The binder covers a mostly helical surface of its target, a YCII-related domain-containing protein from Pseudomonadota. The patch runs from a cluster of charged side chains to a less polar stretch of alanine, valine and tyrosine.

Target sequence: MLFAITLSYTRPIEQVKAHLDAHKDWLVQFIKAGRILVAGPLQQQGGGFILAQGEGVSDIERMLAEDPFVVYQLVTFDIRCCEPAIRSSSFPEQWAPEARAV

Starting design, a helical minibinder of 83 residues: SRRERRRLRREIREIFREGERLHREARRDPDSPGLAERVLSHIRRAYDVLGAAEKAGESAETQRRLRSAAREALRLLQRLAAR

Predicted structure:
């Protein structure tokens, strides 16, 4: 399953910046582990977006519990689960194996 | 198997016992050496055991208690980190 994760900053940007390098290390760790496909800052709001995969919400919660932004209470997060039904033929099949390619 | 279920149920009980020990330790001394690392390790194990309980078909009540324990442990980690 795919998970759309939105992080929303709840602290001043200076406090967020103090943990940014550790947060990026956390992102890289889970990207290399095949758990995060893509991540980036939200436009025009303080926060970030993460596209991830797992077998259930508990997999995502486990991953987020290790994020320094979550540990230091710099963000709130929202998790939306998607069972992919349709994908671009250029989208990696392993991330949506049961989706119809078009 | 019956062996795997007995092991899982033992692990579930240990998650609850360990969580209680960590919360007591934190109330007594939040600066206890290595406490935050042990709480994080506990969170990891709690979510792993929750995943196994889901796959094994443990009761909805057991699954709710495990998720609650993991979330309470995360709140504890957050309090320790805020110091």
């Amino acid at each position: 399953m795919l998970f759309a994760i939105t992080l929303s900053y709840t602290r001043p940007i200076e406090q967020v910046k103090a943990h940014l390098d550790a947060h990026k290390d956390w992102l890289v760790q889970f990207i290399k582990a095949g758990r995060i496909l893509v991540a980036g800052p939200l436009q025009q709001q303080g926060g970030g977006f993460i596209l991830a995969q797992g077998e259930g919400v508990s997999d995502i919660e486990r991953m987020l519990a290790e994020d320094p932004f979550v540990v230091y209470q710099l963000v709130t997060f929202d998790i939306r689960c998607c069972e992919p039904a349709i994908r671009s033929s250029s989208f990696p099949e392993q991330w949506a194996p049961e989706a119809r390619a078009v | 198997s019956r062996r795997e279920r007995r092991r899982l149920r033992r692990e579930i009980r240990e998650i609850f016992r360990e969580g209680e020990r960590l919360h007591r330790e934190a109330r007594r001394d939040p600066d206890s050496p290595g406490l935050a690392e042990r709480v994080l390790s506990h969170i990891r194990r709690a979510y792993d055991v929750l995943g196994a309980a889901e796959k094994a078909g443990e009761s909805a009540e057991t699954q709710r208690r495990l998720r609650s324990a993991a979330r309470e442990a995360l709140r504890l980690l957050q309090r320790l980190a805020a110091r």

Every structure and outcome described here is computed rather than measured. Each round edits the incumbent, the best design so far, and edits are carried forward only when the variant outranks it.

What happens with E4A and E18L, which replace two glutamates in the binder's helix 1 that have no lasting contact with the target? The pair is predicted to be harmless but no improvement, so the starting design remains the incumbent. Neither new residue engages the target, which probably explains the indifference.

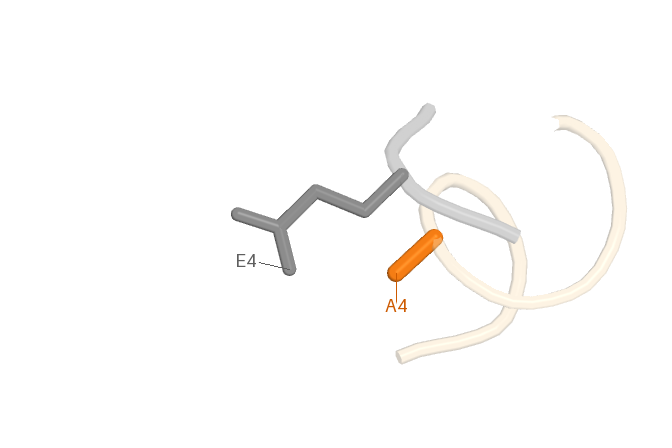
E4A, with the old side chain gray and the new one orange; target residues, blue in close-ups, are too distant to appear. Throughout, dashed lines are the polar contacts of just the one model drawn; the discussion ignores those that don't recur across predictions.

Binder Tyr47, in helix 2, lies against target Ser58, Glu61 and Arg62. How does Y47Q fare? It ranks far worse, and no reliable bound arrangement emerges. Glutamine probably cannot replace the broad ring that spans these three residues.

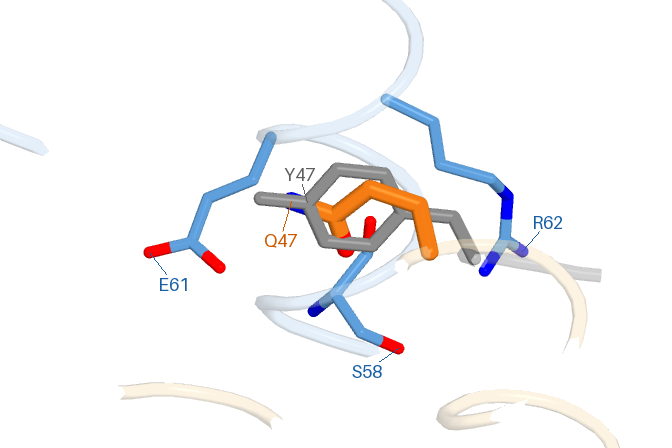
Y47Q beside target Ser58, Glu61 and Arg62.

Does it matter if E20R reverses a charge in helix 1, where binder Glu20 makes no stable target contact? Predicted affinity is about the same, and the edit is dropped. The arginine also finds no partner, so it is presumably too remote to matter.

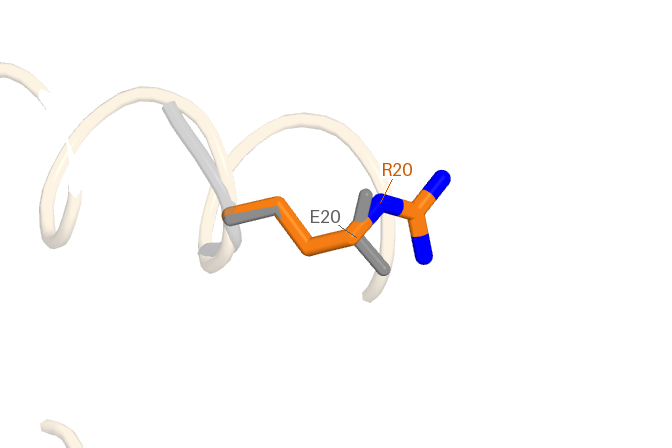
E20R, with no target residue near enough to draw.

In helix 3, binder Leu74 rests on target Ala65 and Val70, and binder Leu77 on target Val71. What follows from L74Y with L77Y? The calculation strongly disfavors the pair and cannot place the binder with confidence. Two larger, more polar side chains may crowd this nonpolar patch, though their effects are not separated.

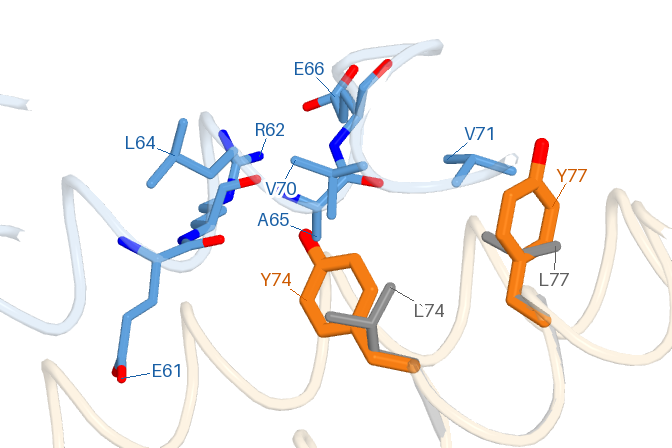
L74Y and L77Y overlaid on the incumbent's pose, near target residues including Ala65, Val70 and Val71.

Binder Ala81, in helix 3, meets target Tyr72. What does A81I do? It is predicted to be harmful. Isoleucine still meets Tyr72 but gains no new partner, suggesting that a small side chain fits this spot better.

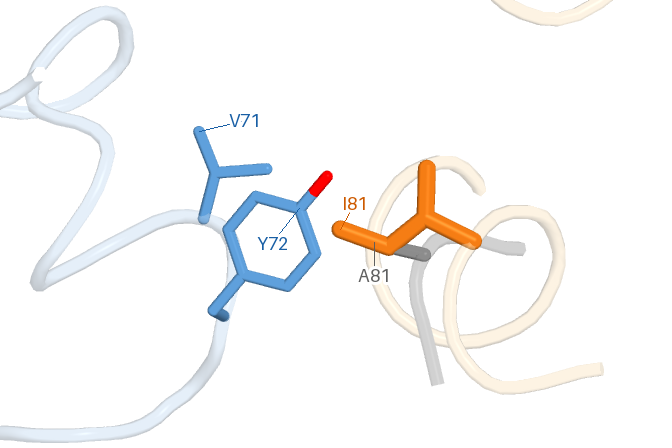
A81I with target Val71 and Tyr72.

Binder Glu54, in helix 2, grazes target Ser58, while binder Arg71, in helix 3, forms a salt bridge with target Glu61. How do E54F and R71A fare together? Predicted affinity is far lower, and the binding geometry becomes uncertain. A nonpolar ring beside serine, the shortened side chain facing Glu61, or both could be responsible.

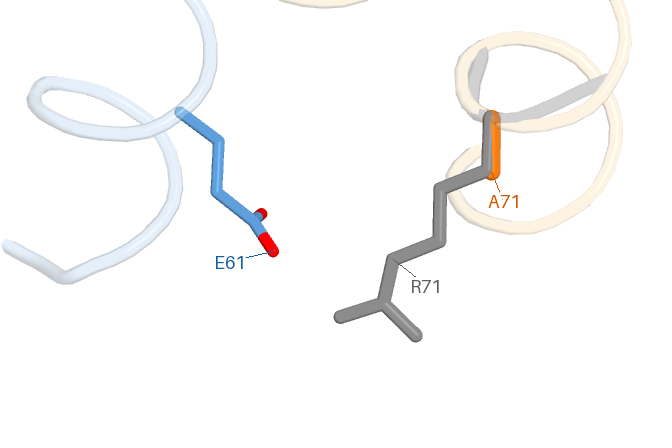
R71A overlaid on the incumbent's pose, with target Glu61.

In helix 2, binder Leu40 brushes target Ala65 and Glu66, and binder Lys55 pairs with target Glu55. What comes of L40F with K55R? The variant ranks far worse. Yet the phenylalanine lies against Glu66 and the arginine keeps the salt bridge, so the contacts do not explain the loss.

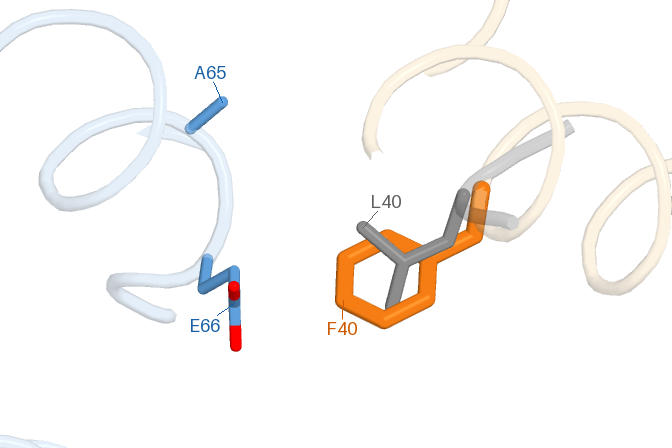
L40F beside target Ala65 and Glu66.

Binder Gln78, in helix 3, hydrogen-bonds to the backbone of target Val70 and touches target Val71 and Gln73. What if Q78M accompanies L74I, at the leucine covering target Ala65 and Val70? The pair is predicted to be very harmful, leaving no dependable pose. Methionine cannot keep glutamine's hydrogen bond, and isoleucine branches closer to the backbone than leucine; either might spoil the fit.

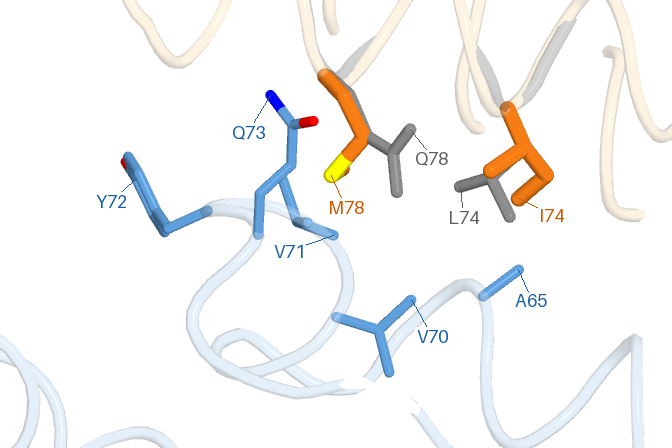
Q78M and L74I overlaid on the incumbent's pose, with target Ala65 and Val70 through Gln73.

How does E54L do alone, given that binder Glu54 only skims target Ser58? It is strongly disfavored by the calculation, and the binder's placement is unresolved. So light a contact hardly explains this, although a polar or acidic group may be needed near the serine.

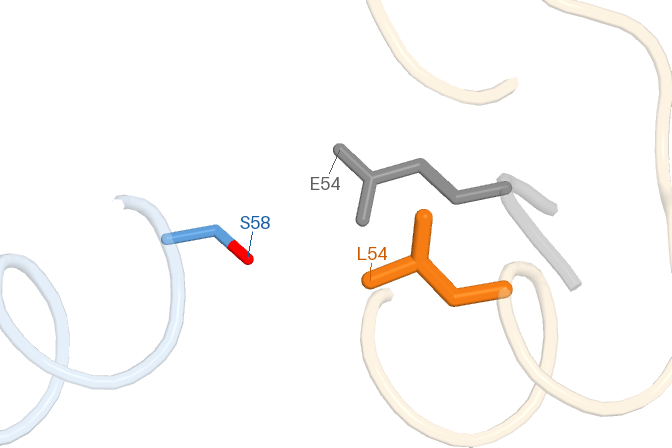
E54L beside target Ser58.

Binder Asp48, in helix 2, forms a salt bridge with target Arg62, as binder Arg67, in helix 3, does with target Glu61. What is the effect of D48E with R67L? Predicted affinity is lower. The new glutamate keeps its bridge and lies along Arg62, but leucine scarcely reaches Glu61, and binder Lys55 loses its bridge to target Glu55. The two lost charge pairs are a likely cause.

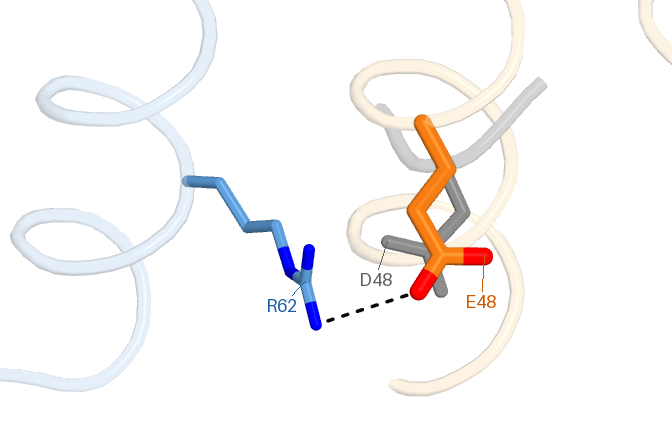
D48E with target Arg62.

What about Y47R with Q78A, replacing the ring over target Ser58, Glu61 and Arg62 and the amide bonded to target Val70? This variant ranks far worse, with no trustworthy model of the complex. Alanine cannot make the side-chain hydrogen bond and arginine lacks tyrosine's ring, so either edit could contribute.

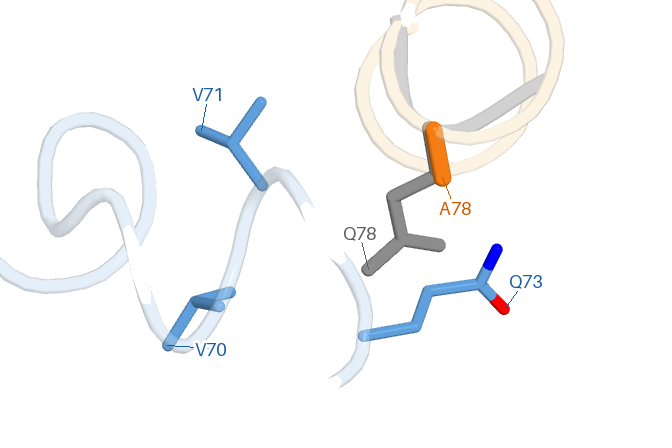
Q78A overlaid on the incumbent's pose, with target Val70, Val71 and Gln73.

Binder Arg71 pairs with target Glu61, and binder Gln78 bonds to the backbone of target Val70. Where do R71N and Q78Y leave the design? Predicted affinity falls sharply, and no clear pose is found. Tyrosine may be too bulky for the glutamine's site, or asparagine, a poor helix former, may unsettle helix 3.

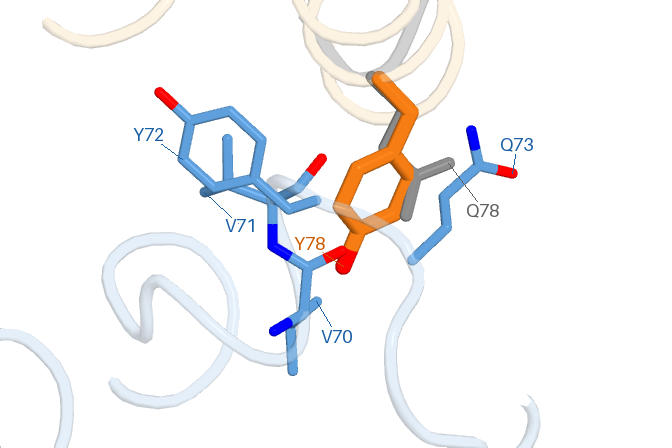
Q78Y overlaid on the incumbent's pose, with target Val70 through Gln73.

What does R71Q do by itself, replacing that same binder arginine paired with target Glu61? It is favored by the calculation, and the variant becomes the incumbent. Glutamine only grazes Glu61, so this salt bridge appears dispensable, though the contacts do not explain the gain. Perhaps a neutral, helix-friendly residue eases repulsion with binder Arg67, which pairs with the same glutamate.

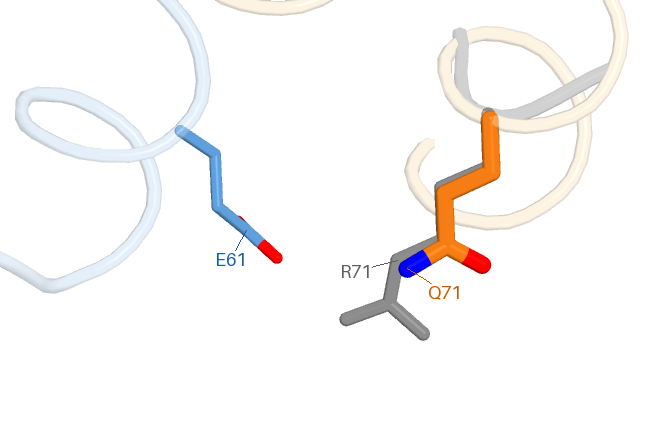
R71Q beside target Glu61.

In helix 2 of the new incumbent, Arg44 lies against target Arg62 and forms a salt bridge with target Glu66. How does R44F compare? It is predicted to be very harmful, and the binder has no well-defined position. Phenylalanine offers bulk without charge, which suggests that the pairing with Glu66 matters.

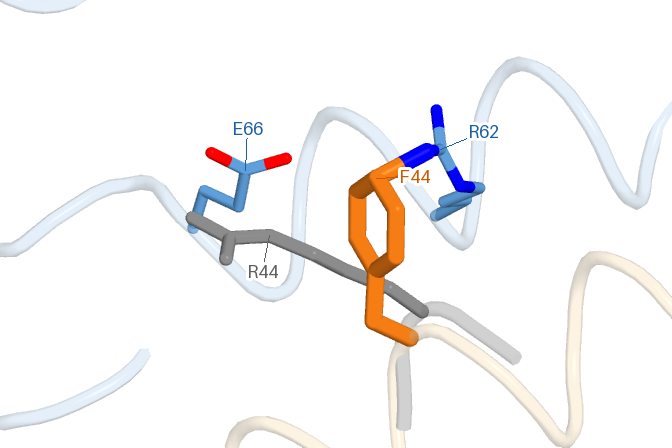
R44F with target Arg62 and Glu66.

Binder Ile43, in helix 2, lightly touches target Ala65, and binder Leu77 sits on target Val71. What results from I43V with L77Y? The variant ranks worse. Both new residues keep those contacts, but binder Leu74 loses touch with target Val70, hinting that one or both edits disturb the neighboring packing.

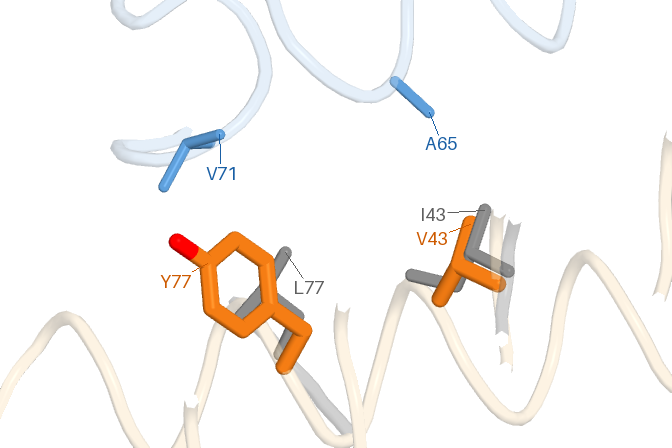
L77Y and I43V with target Ala65 and Val71.

What happens when R67A replaces the binder arginine that forms a salt bridge with target Glu61? Predicted affinity is far lower, and the complex cannot be modelled reliably. With glutamine now at binder position 71, the edit probably leaves Glu61 without a positive partner.

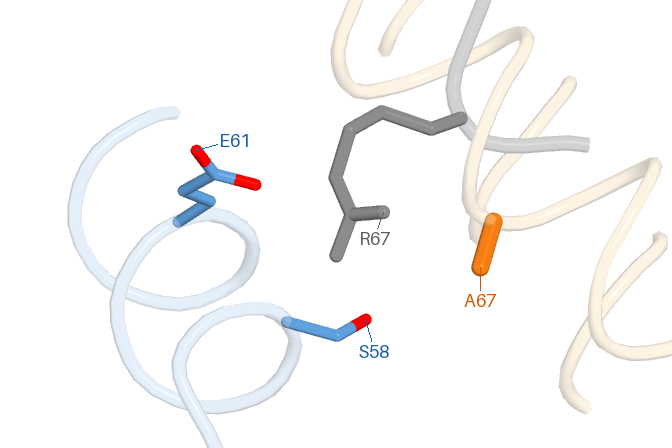
R67A with target Ser58 and Glu61.

Binder Leu40 just reaches target Ala65 and Glu66, while binder Ser68, in helix 3, has no lasting target contact. How do L40M and S68A fare? The pair is predicted to be helpful, and both edits join R71Q in the incumbent. Binder Met40 and Arg44 now nestle against Glu66, although binder Tyr47 loses its contact with target Ser58. Flexible methionine may fit the surface better, and the alanine, which stays clear of the target, may stabilize its helix; this round cannot apportion the credit.

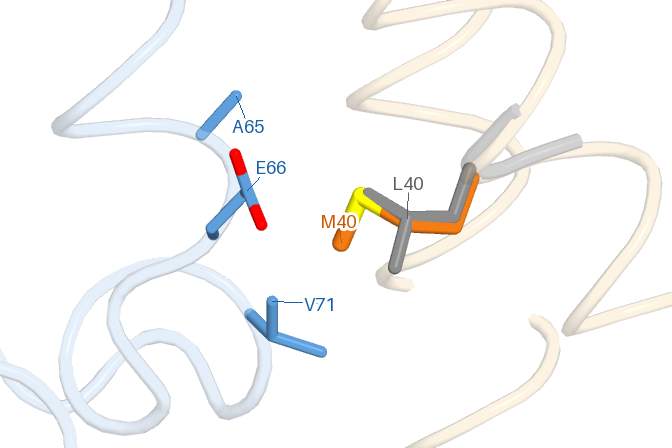
L40M with target Ala65, Glu66 and Val71.

Binder Tyr47 now covers target Glu61 and Arg62, while binder Gln78 bonds to the backbone of target Val70 and touches target Val71 and Gln73. What is the effect of Y47W with Q78R? The calculation strongly disfavors the pair and yields no convincing pose, so the incumbent stands. Either larger side chain may overfill its site.

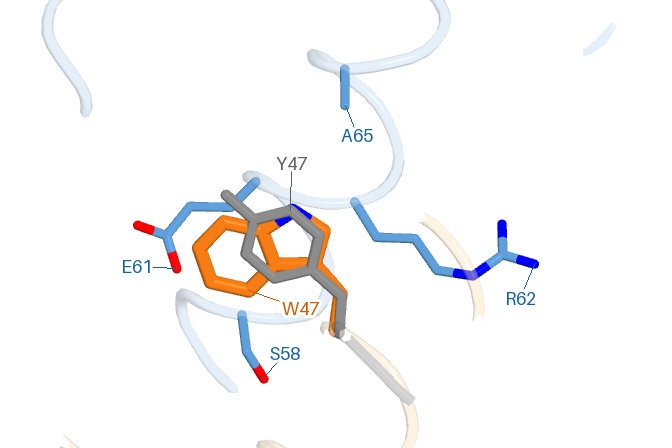
Y47W overlaid on the incumbent's pose, with target Ser58, Glu61, Arg62 and Ala65.

In helix 3, binder Gln63 makes no stable target contact, and binder Leu77 rests on target Val71. What do Q63P and L77H bring? The variant ranks better and becomes the incumbent. Histidine keeps the Val71 contact, and proline stays off the target. Binder Met40 gains contact with target Ala65, while binder Glu54 loses a hydrogen bond to target Ser58. Proline near the start of the helix or the compact histidine ring may subtly reseat the binder, but neither is tested alone.

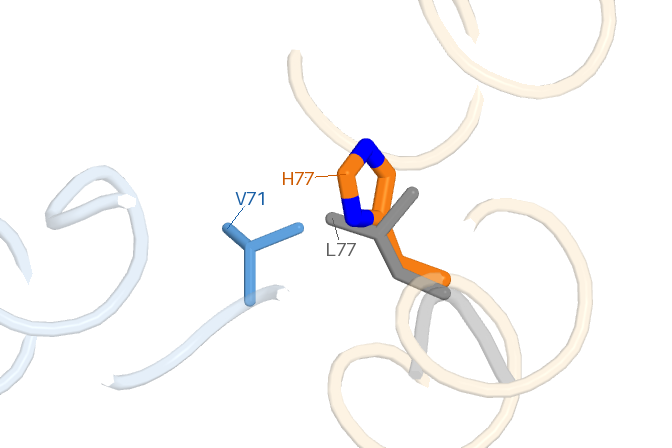
L77H beside target Val71.

The best design overall carries L40M, Q63P, S68A, R71Q and L77H. It ranks far better than the start, and its interface is predicted with confidence.

Final sequence: SRRERRRLRREIREIFREGERLHREARRDPDSPGLAERVMSHIRRAYDVLGAAEKAGESAETPRRLRAAAQEALRLHQRLAAR

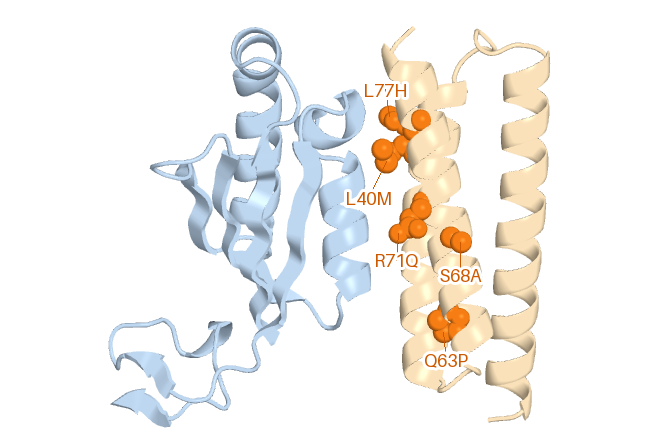
The final complex, with the target pale blue, the binder pale orange and side chains that differ from the start as orange spheres.

Against this target, the predictions favor matched charges around an aromatic ring. Binder Arg44, Asp48, Lys55 and Arg67 pair with target Glu66, Arg62, Glu55 and Glu61, respectively. Binder Tyr47 spans target Ser58, Glu61 and Arg62, with binder Leu50 also against the serine. Toward the less polar end, the predictions favor moderate or small side chains: binder Met40 on target Ala65 and Glu66, Leu74 on target Ala65 and Val70, His77 on target Val71, and Ala81 on target Tyr72. Binder Gln78 adds a hydrogen bond to the backbone of target Val70.

The predictions argue against removing the charge at binder position 44 or 67, replacing Tyr47, making position 54 nonpolar or enlarging Ala81 to isoleucine. Binder Leu74 and Gln78 also look worth keeping, although they are changed only in paired edits. Not every salt bridge is favored: at binder position 71, neutral glutamine ranks above arginine.